# A nanobody against an HxlR-type helix-turn-helix protein

This site on an HTH hxlR-type domain-containing protein poses a mixed chemical problem. Its helices and strands are rich in arginine, while an adjoining loop exposes alanine, isoleucine and proline. A binder has to accommodate charged groups and cover nonpolar surface at once.

Target sequence: MPNLTLVAPAEDEVRLVVRPGKWTLTVVMLLRGETQRFNELRRQAKGISQKTLTTTLRELERDGFVSRTMYATIPPRVDYELTPLGREFLALADSWRGFAAQNRRQIESARRHYDQSGGETAVRLVHP

Starting nanobody, numbered sequentially along the chain: EVQLVESGGGLVQPGGSLTLSCAASGFTVSDYIMAWYRQAPGKKRELVAGVDLADYTHYMDSVKGRFTISRDNAKNSVYLQMNSLRAEDTAVYYCAAVDDDPLPLEYWGQGTLVTVSS

The two are predicted to dock like this:
Amino acid sequence: MPNLTLVAPAEDEVRLVVRPGKWTLTVVMLLRGETQRFNELRRQAKGISQKTLTTTLRELERDGFVSRTMYATIPPRVDYELTPLGREFLALADSWRGFAAQNRRQIESARRHYDQSGGETAVRLVHP
Amino acid sequence: EVQLVESGGGLVQPGGSLTLSCAASGFTVSDYIMAWYRQAPGKKRELVAGVDLADYTHYMDSVKGRFTISRDNAKNSVYLQMNSLRAEDTAVYYCAAVDDDPLPLEYWGQGTLVTVSS
Repeated sequence: MPNLTLVAPAEDEVRLVVRPGKWTLTVVMLLRGETQRFNELRRQAKGISQKTLTTTLRELERDGFVSRTMYATIPPRVDYELTPLGREFLALADSWRGFAAQNRRQIESARRHYDQSGGETAVRLVHP
Repeated sequence: EVQLVESGGGLVQPGGSLTLSCAASGFTVSDYIMAWYRQAPGKKRELVAGVDLADYTHYMDSVKGRFTISRDNAKNSVYLQMNSLRAEDTAVYYCAAVDDDPLPLEYWGQGTLVTVSS
């Protein structure tokens, strides 16, 4: 096998990595049904700080999953909602949670085994 | 007691600049949407600029690039920097604070007059 040469991707070939933070899925799920105001999200995401909610919403907006609209009404208001891309992300989040729920016992068993073995690697002899 | 006190209005020539200040007491400005509205004689009150709880700013189209809203949490104050003033900017400017909630609490200042005239 030839040695791998590390090649940086071209600018237009940048790989996109989306990694949900602790509160990312919670906030996306709170937006499932309708638009929400900032303080609605904060009250429903119990235990979140204002700074953390701000950061989470900014990241979701930056990734194109959430849109933020300020209405020039009297009084003003700011609504948050999922974009079409955000709803695709929500569907993945639902599938992820479903996978975790369906496989909970197997995952917990594997974790217990790993923890009991101290993280030792299984060695396999695959060729003579 | 909740109060919003505007200051910094006055008479200025076209092309000039003013800074409006809004000092808040009785609540923390970072917990509210803070906004500047204006009302010219015979016109409806209109949103000029706002900053939300996530610190994003919004401006009406006619003031973009000329006005800047800022929030100073240490001074519990909000400012509107107005540059390149035009006659159509003449109005009473009001500071408003609104929690971002479906049943909102809202507070308004008494207004400060800005006159742009030769």

All structures and binding outcomes here are computational estimates, with no measurement behind them. Each variant is built on the current lead and compared with it.

## CDR3 and CDR2 against the target's arginines

The first variant combines D100L and D101W in CDR3. Asp100 forms a salt bridge with target Arg37 and hydrogen-bonds to the backbone of Phe38 and Val78, while Asp101 pairs with target Arg43. The variant ranks worse and has no reliable predicted pose. Losing charge pairs or adding bulk could be responsible.

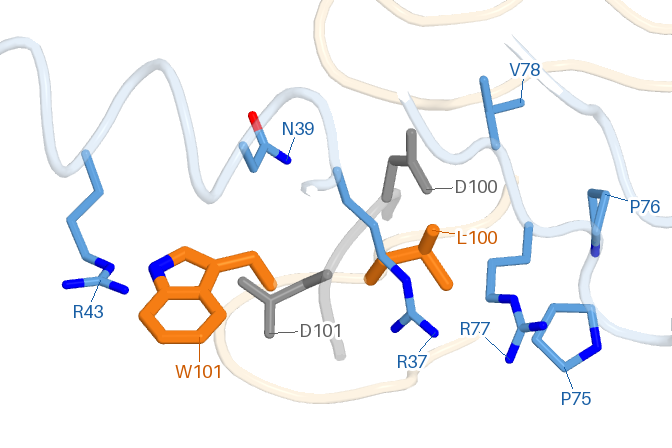
D100L and D101W near target Arg37, Arg43 and Val78, with old side chains gray, new ones orange and target residues blue. These views use one predicted model apiece and draw its polar contacts as dashes; a bond that most other predictions lack is treated as absent in the text.

Next come D31R and A54R. Asp31 in CDR1 grazes target Asn39 and Gln50, and the backbone of Ala54 in CDR2 hydrogen-bonds to target Arg58. This pair underperforms in silico, and its placement is uncertain. Extra positive charge may be unwelcome on an arginine-rich surface.

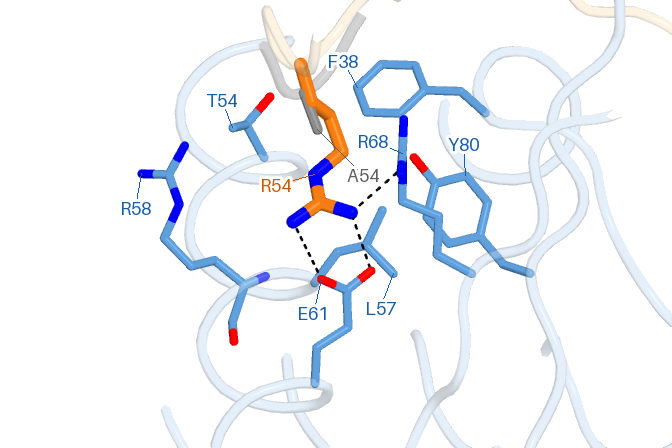
A54R beside target Phe38, Thr54 and Arg58.

D100I changes only the aspartate that pairs with target Arg37. It is inferior by the score, with no dependable pose. Isoleucine offers neither charge nor side-chain hydrogen bonds, which suggests that this position needs some of that chemistry.

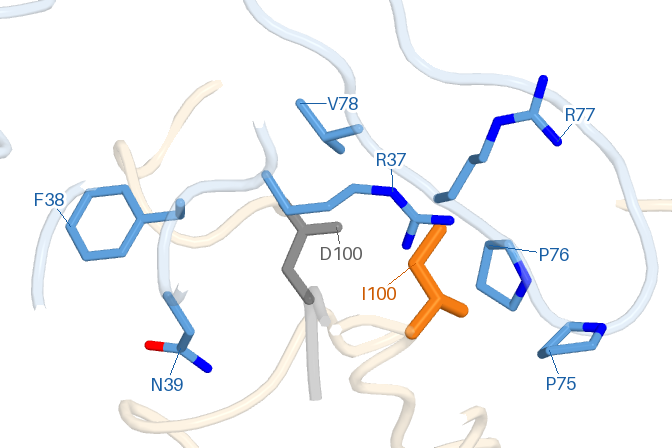
D100I, laid onto the starting pose, near target Arg37, Phe38 and Val78.

Y56F and P102N alter a tyrosine lying against target Arg58, Glu61 and Arg68, and a proline resting on target Arg37 and Glu40. The combination ranks worse and cannot be placed with confidence. The tyrosine's hydroxyl or the proline's rigidity may matter, but their effects are not separated.

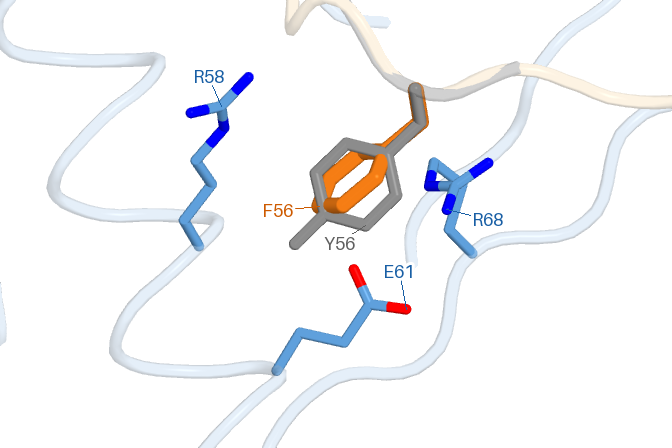
Y56F among target Arg58, Glu61 and Arg68.

D55G and D100P replace Asp55, which only brushes target Arg58, and Asp100, the partner of target Arg37. The variant underperforms, leaving the starting design as the current lead. There is no trustworthy pose to inspect, though lost negative charge and altered loop geometry are both plausible causes.

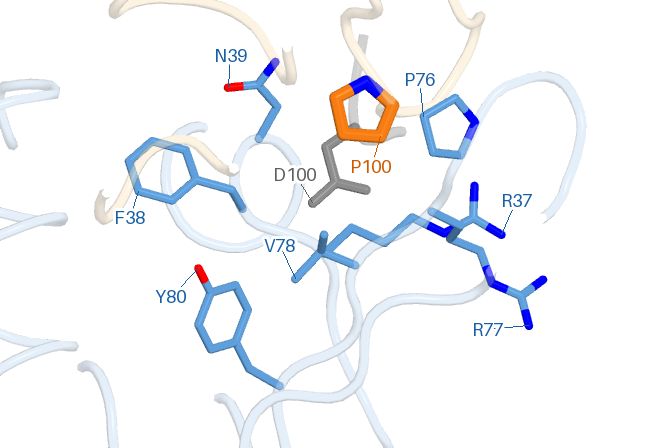
D100P near target Arg37, Phe38 and Val78.

## The surface around target Asn39 and Gln50

D31G and D101L change Asp31, at the fringe of target Asn39 and Gln50, and Asp101, salt-bridged to target Arg43. This variant ranks far better, and both mutations are carried forward. Leu101 keeps a backbone hydrogen bond to target Arg37 and now lies against Asn39, Glu40 and Arg43, while Gly31 remains peripheral. Covering the carbon portions of those polar side chains may be worth more than an exposed salt bridge.

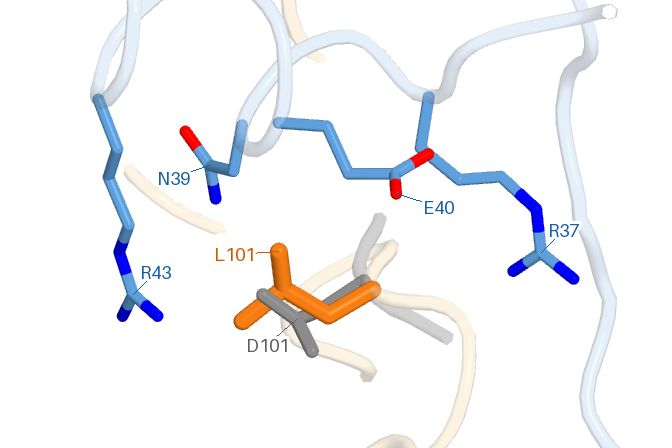
D101L against target Arg37, Asn39, Glu40 and Arg43.

L101D returns aspartate to the spot where leucine covers target Asn39, Glu40 and Arg43, leaving the binder's Gly31 in place. The result is inferior by the score. The salt bridge to target Arg43 returns, but the broader packing goes. This isolates a benefit from Leu101, which stays, without settling what Gly31 contributes.

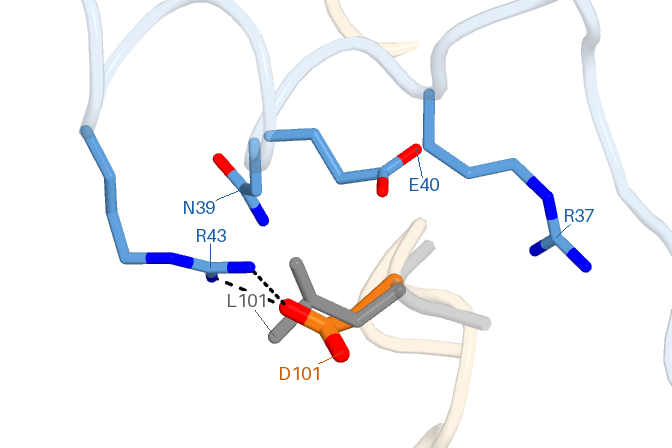
L101D with target Arg37, Asn39, Glu40 and Arg43.

L53V shortens a CDR2 residue that touches target Phe38 and hydrogen-bonds through its backbone to Gln50. It outperforms the current lead in silico and takes its place. Val53 keeps both interactions and adds packing against target Gln50, so the smaller side chain probably fits more neatly. The gain comes even though binder Asp52 loses its salt bridge to target Arg68.

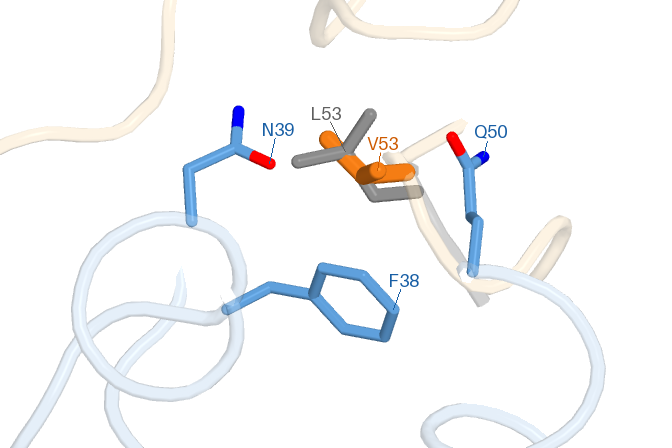
L53V beside target Phe38, Asn39 and Gln50.

## Around target Pro76 and Val78

D100Q puts a longer, neutral side chain in place of the aspartate paired with target Arg37. It ranks far worse. Gln100 contacts target Arg37 and Val78 and makes hydrogen bonds to the backbone of Asn39 and Val78, but its salt bridge is gone. Those contacts apparently cannot substitute for aspartate's charge or compact shape.

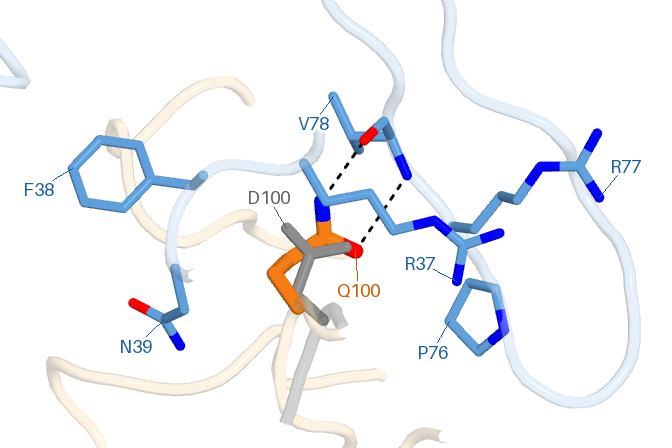
D100Q among target Arg37, Asn39 and Val78.

A35K replaces an alanine that scarcely reaches target Pro76. The variant is far inferior by the score and yields no convincing pose. A long, charged side chain probably fits poorly so close to this nonpolar loop.

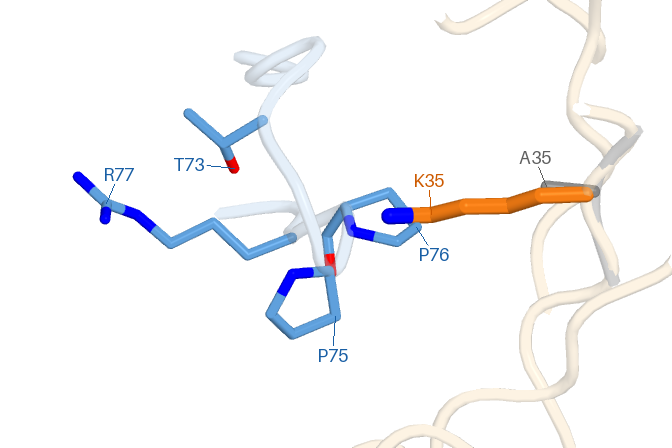
A35K, superimposed on the current lead's pose, near target Thr73, Pro75, Pro76 and Arg77.

D52G removes a CDR2 side chain that rests against target Val78. It underperforms by a wide margin, with the pose unresolved. Since the current lead already lacks the salt bridge to target Arg68, Asp52 may matter for packing, loop shape or general charge complementarity.

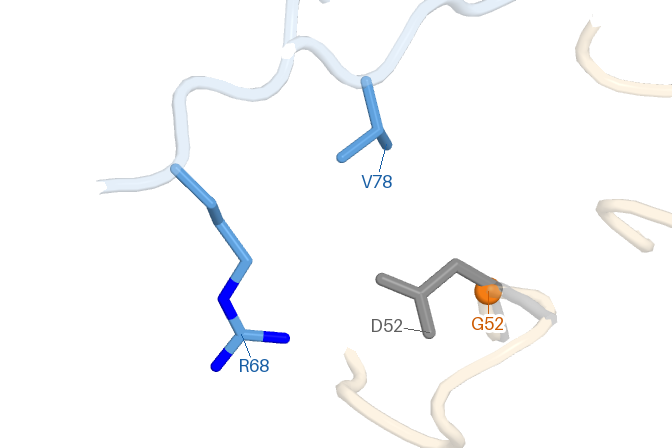
D52G beside target Arg68 and Val78.

D100K reverses the charge of the residue paired with target Arg37. The variant ranks far worse, and no reliable complex emerges. Repulsion is a reasonable explanation, although the neutral replacements suggest that losing aspartate is costly in itself.

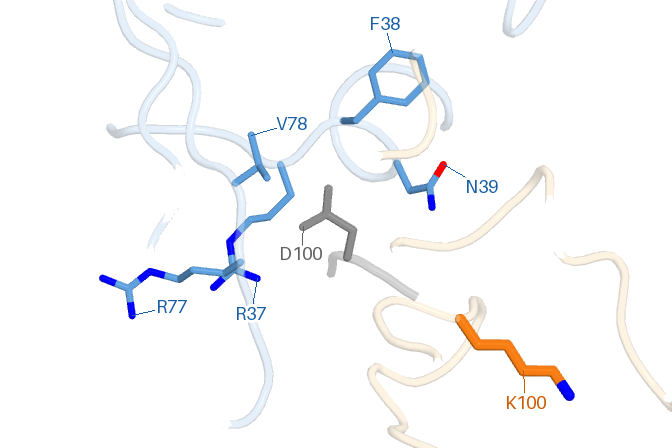
D100K, overlaid on the current lead's pose, near target Arg37, Asn39 and Arg77.

H58Y changes a CDR2 histidine that sits against target Met70. It is superior by the score and joins the current lead. Tyr58 keeps that contact, reaches target Val78 and hydrogen-bonds to Arg68. A larger ring with a polar tip seems well suited to these strands, where nonpolar side chains lie beside an arginine.

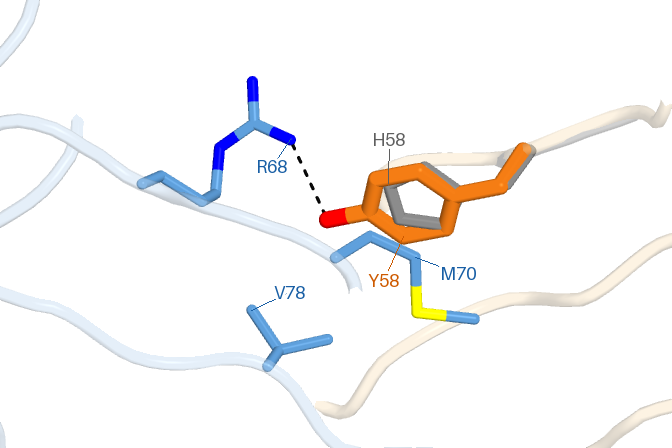
H58Y against target Arg68, Met70 and Val78.

A35S is then paired with D100Q. Ala35 skims target Pro76, and Asp100 now makes only glancing contacts, including with target Arg37 and Val78. The pair ranks far worse. Ser35 stays marginal, while Gln100 makes the same contacts as in its earlier variant. That result makes glutamine the likelier cause, though the contacts do not explain the drop and serine is untested alone.

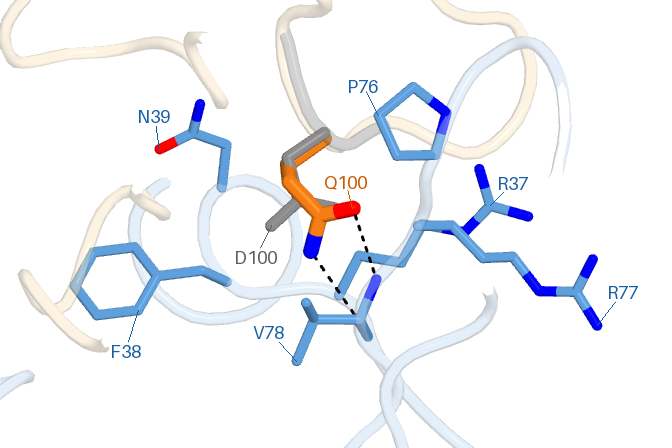
D100Q in the double variant, near target Arg37, Asn39 and Val78.

## The loop at target Ile74 and Pro75

P104W and E106L alter two CDR3 residues facing target Pro75, which Pro104 hardly meets and Glu106 lies against. The variant underperforms in silico and is set aside. Both new side chains contact that proline, but binder Ile33 loses its packing with target Arg77, as does binder Arg45 with target Ile74. The mutations may gain local contact at the expense of the surrounding fit.

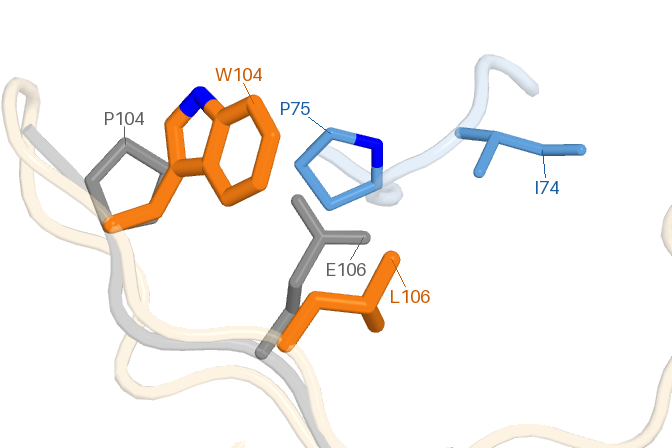
P104W and E106L beside target Ile74 and Pro75.

## The interface as a whole

The best design of the series carries D31G, L53V, H58Y and D101L. It ranks far better than the start, and its interface is predicted with confidence.

Final sequence: EVQLVESGGGLVQPGGSLTLSCAASGFTVSGYIMAWYRQAPGKKRELVAGVDVADYTYYMDSVKGRFTISRDNAKNSVYLQMNSLRAEDTAVYYCAAVDDLPLPLEYWGQGTLVTVSS

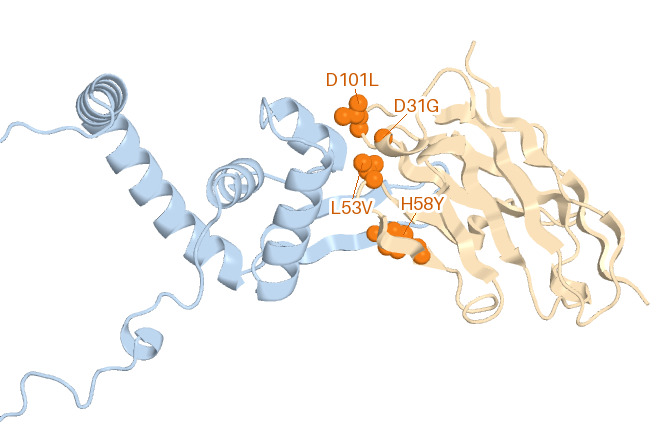
The final complex, with the target pale blue, the binder pale orange and side chains that differ from the start as orange spheres.

The predictions favor compact hydrophobic side chains against the target's helices: leucine at binder position 101 over target Asn39, Glu40 and Arg43, and valine at 53 against target Phe38 and Gln50. On the strands they favor tyrosine at binder position 58, combining packing with a hydrogen bond, much as neighboring Tyr56 does with target Arg58, Arg68 and Glu61. The target's nonpolar loop is covered by binder Ile33, Val98 and Glu106 and by framework Tyr37, Arg45, Leu47 and Trp108, although none of these is varied alone.

The predictions also favor keeping aspartate at binder positions 52 and 100, however modest their final contacts look, and alanine at 35. They argue against adding positive charge to this face or crowding the CDR3 edge beside target Pro75. Here a salt bridge is not always the preferred contact, and additional contacts do not by themselves mean stronger predicted binding.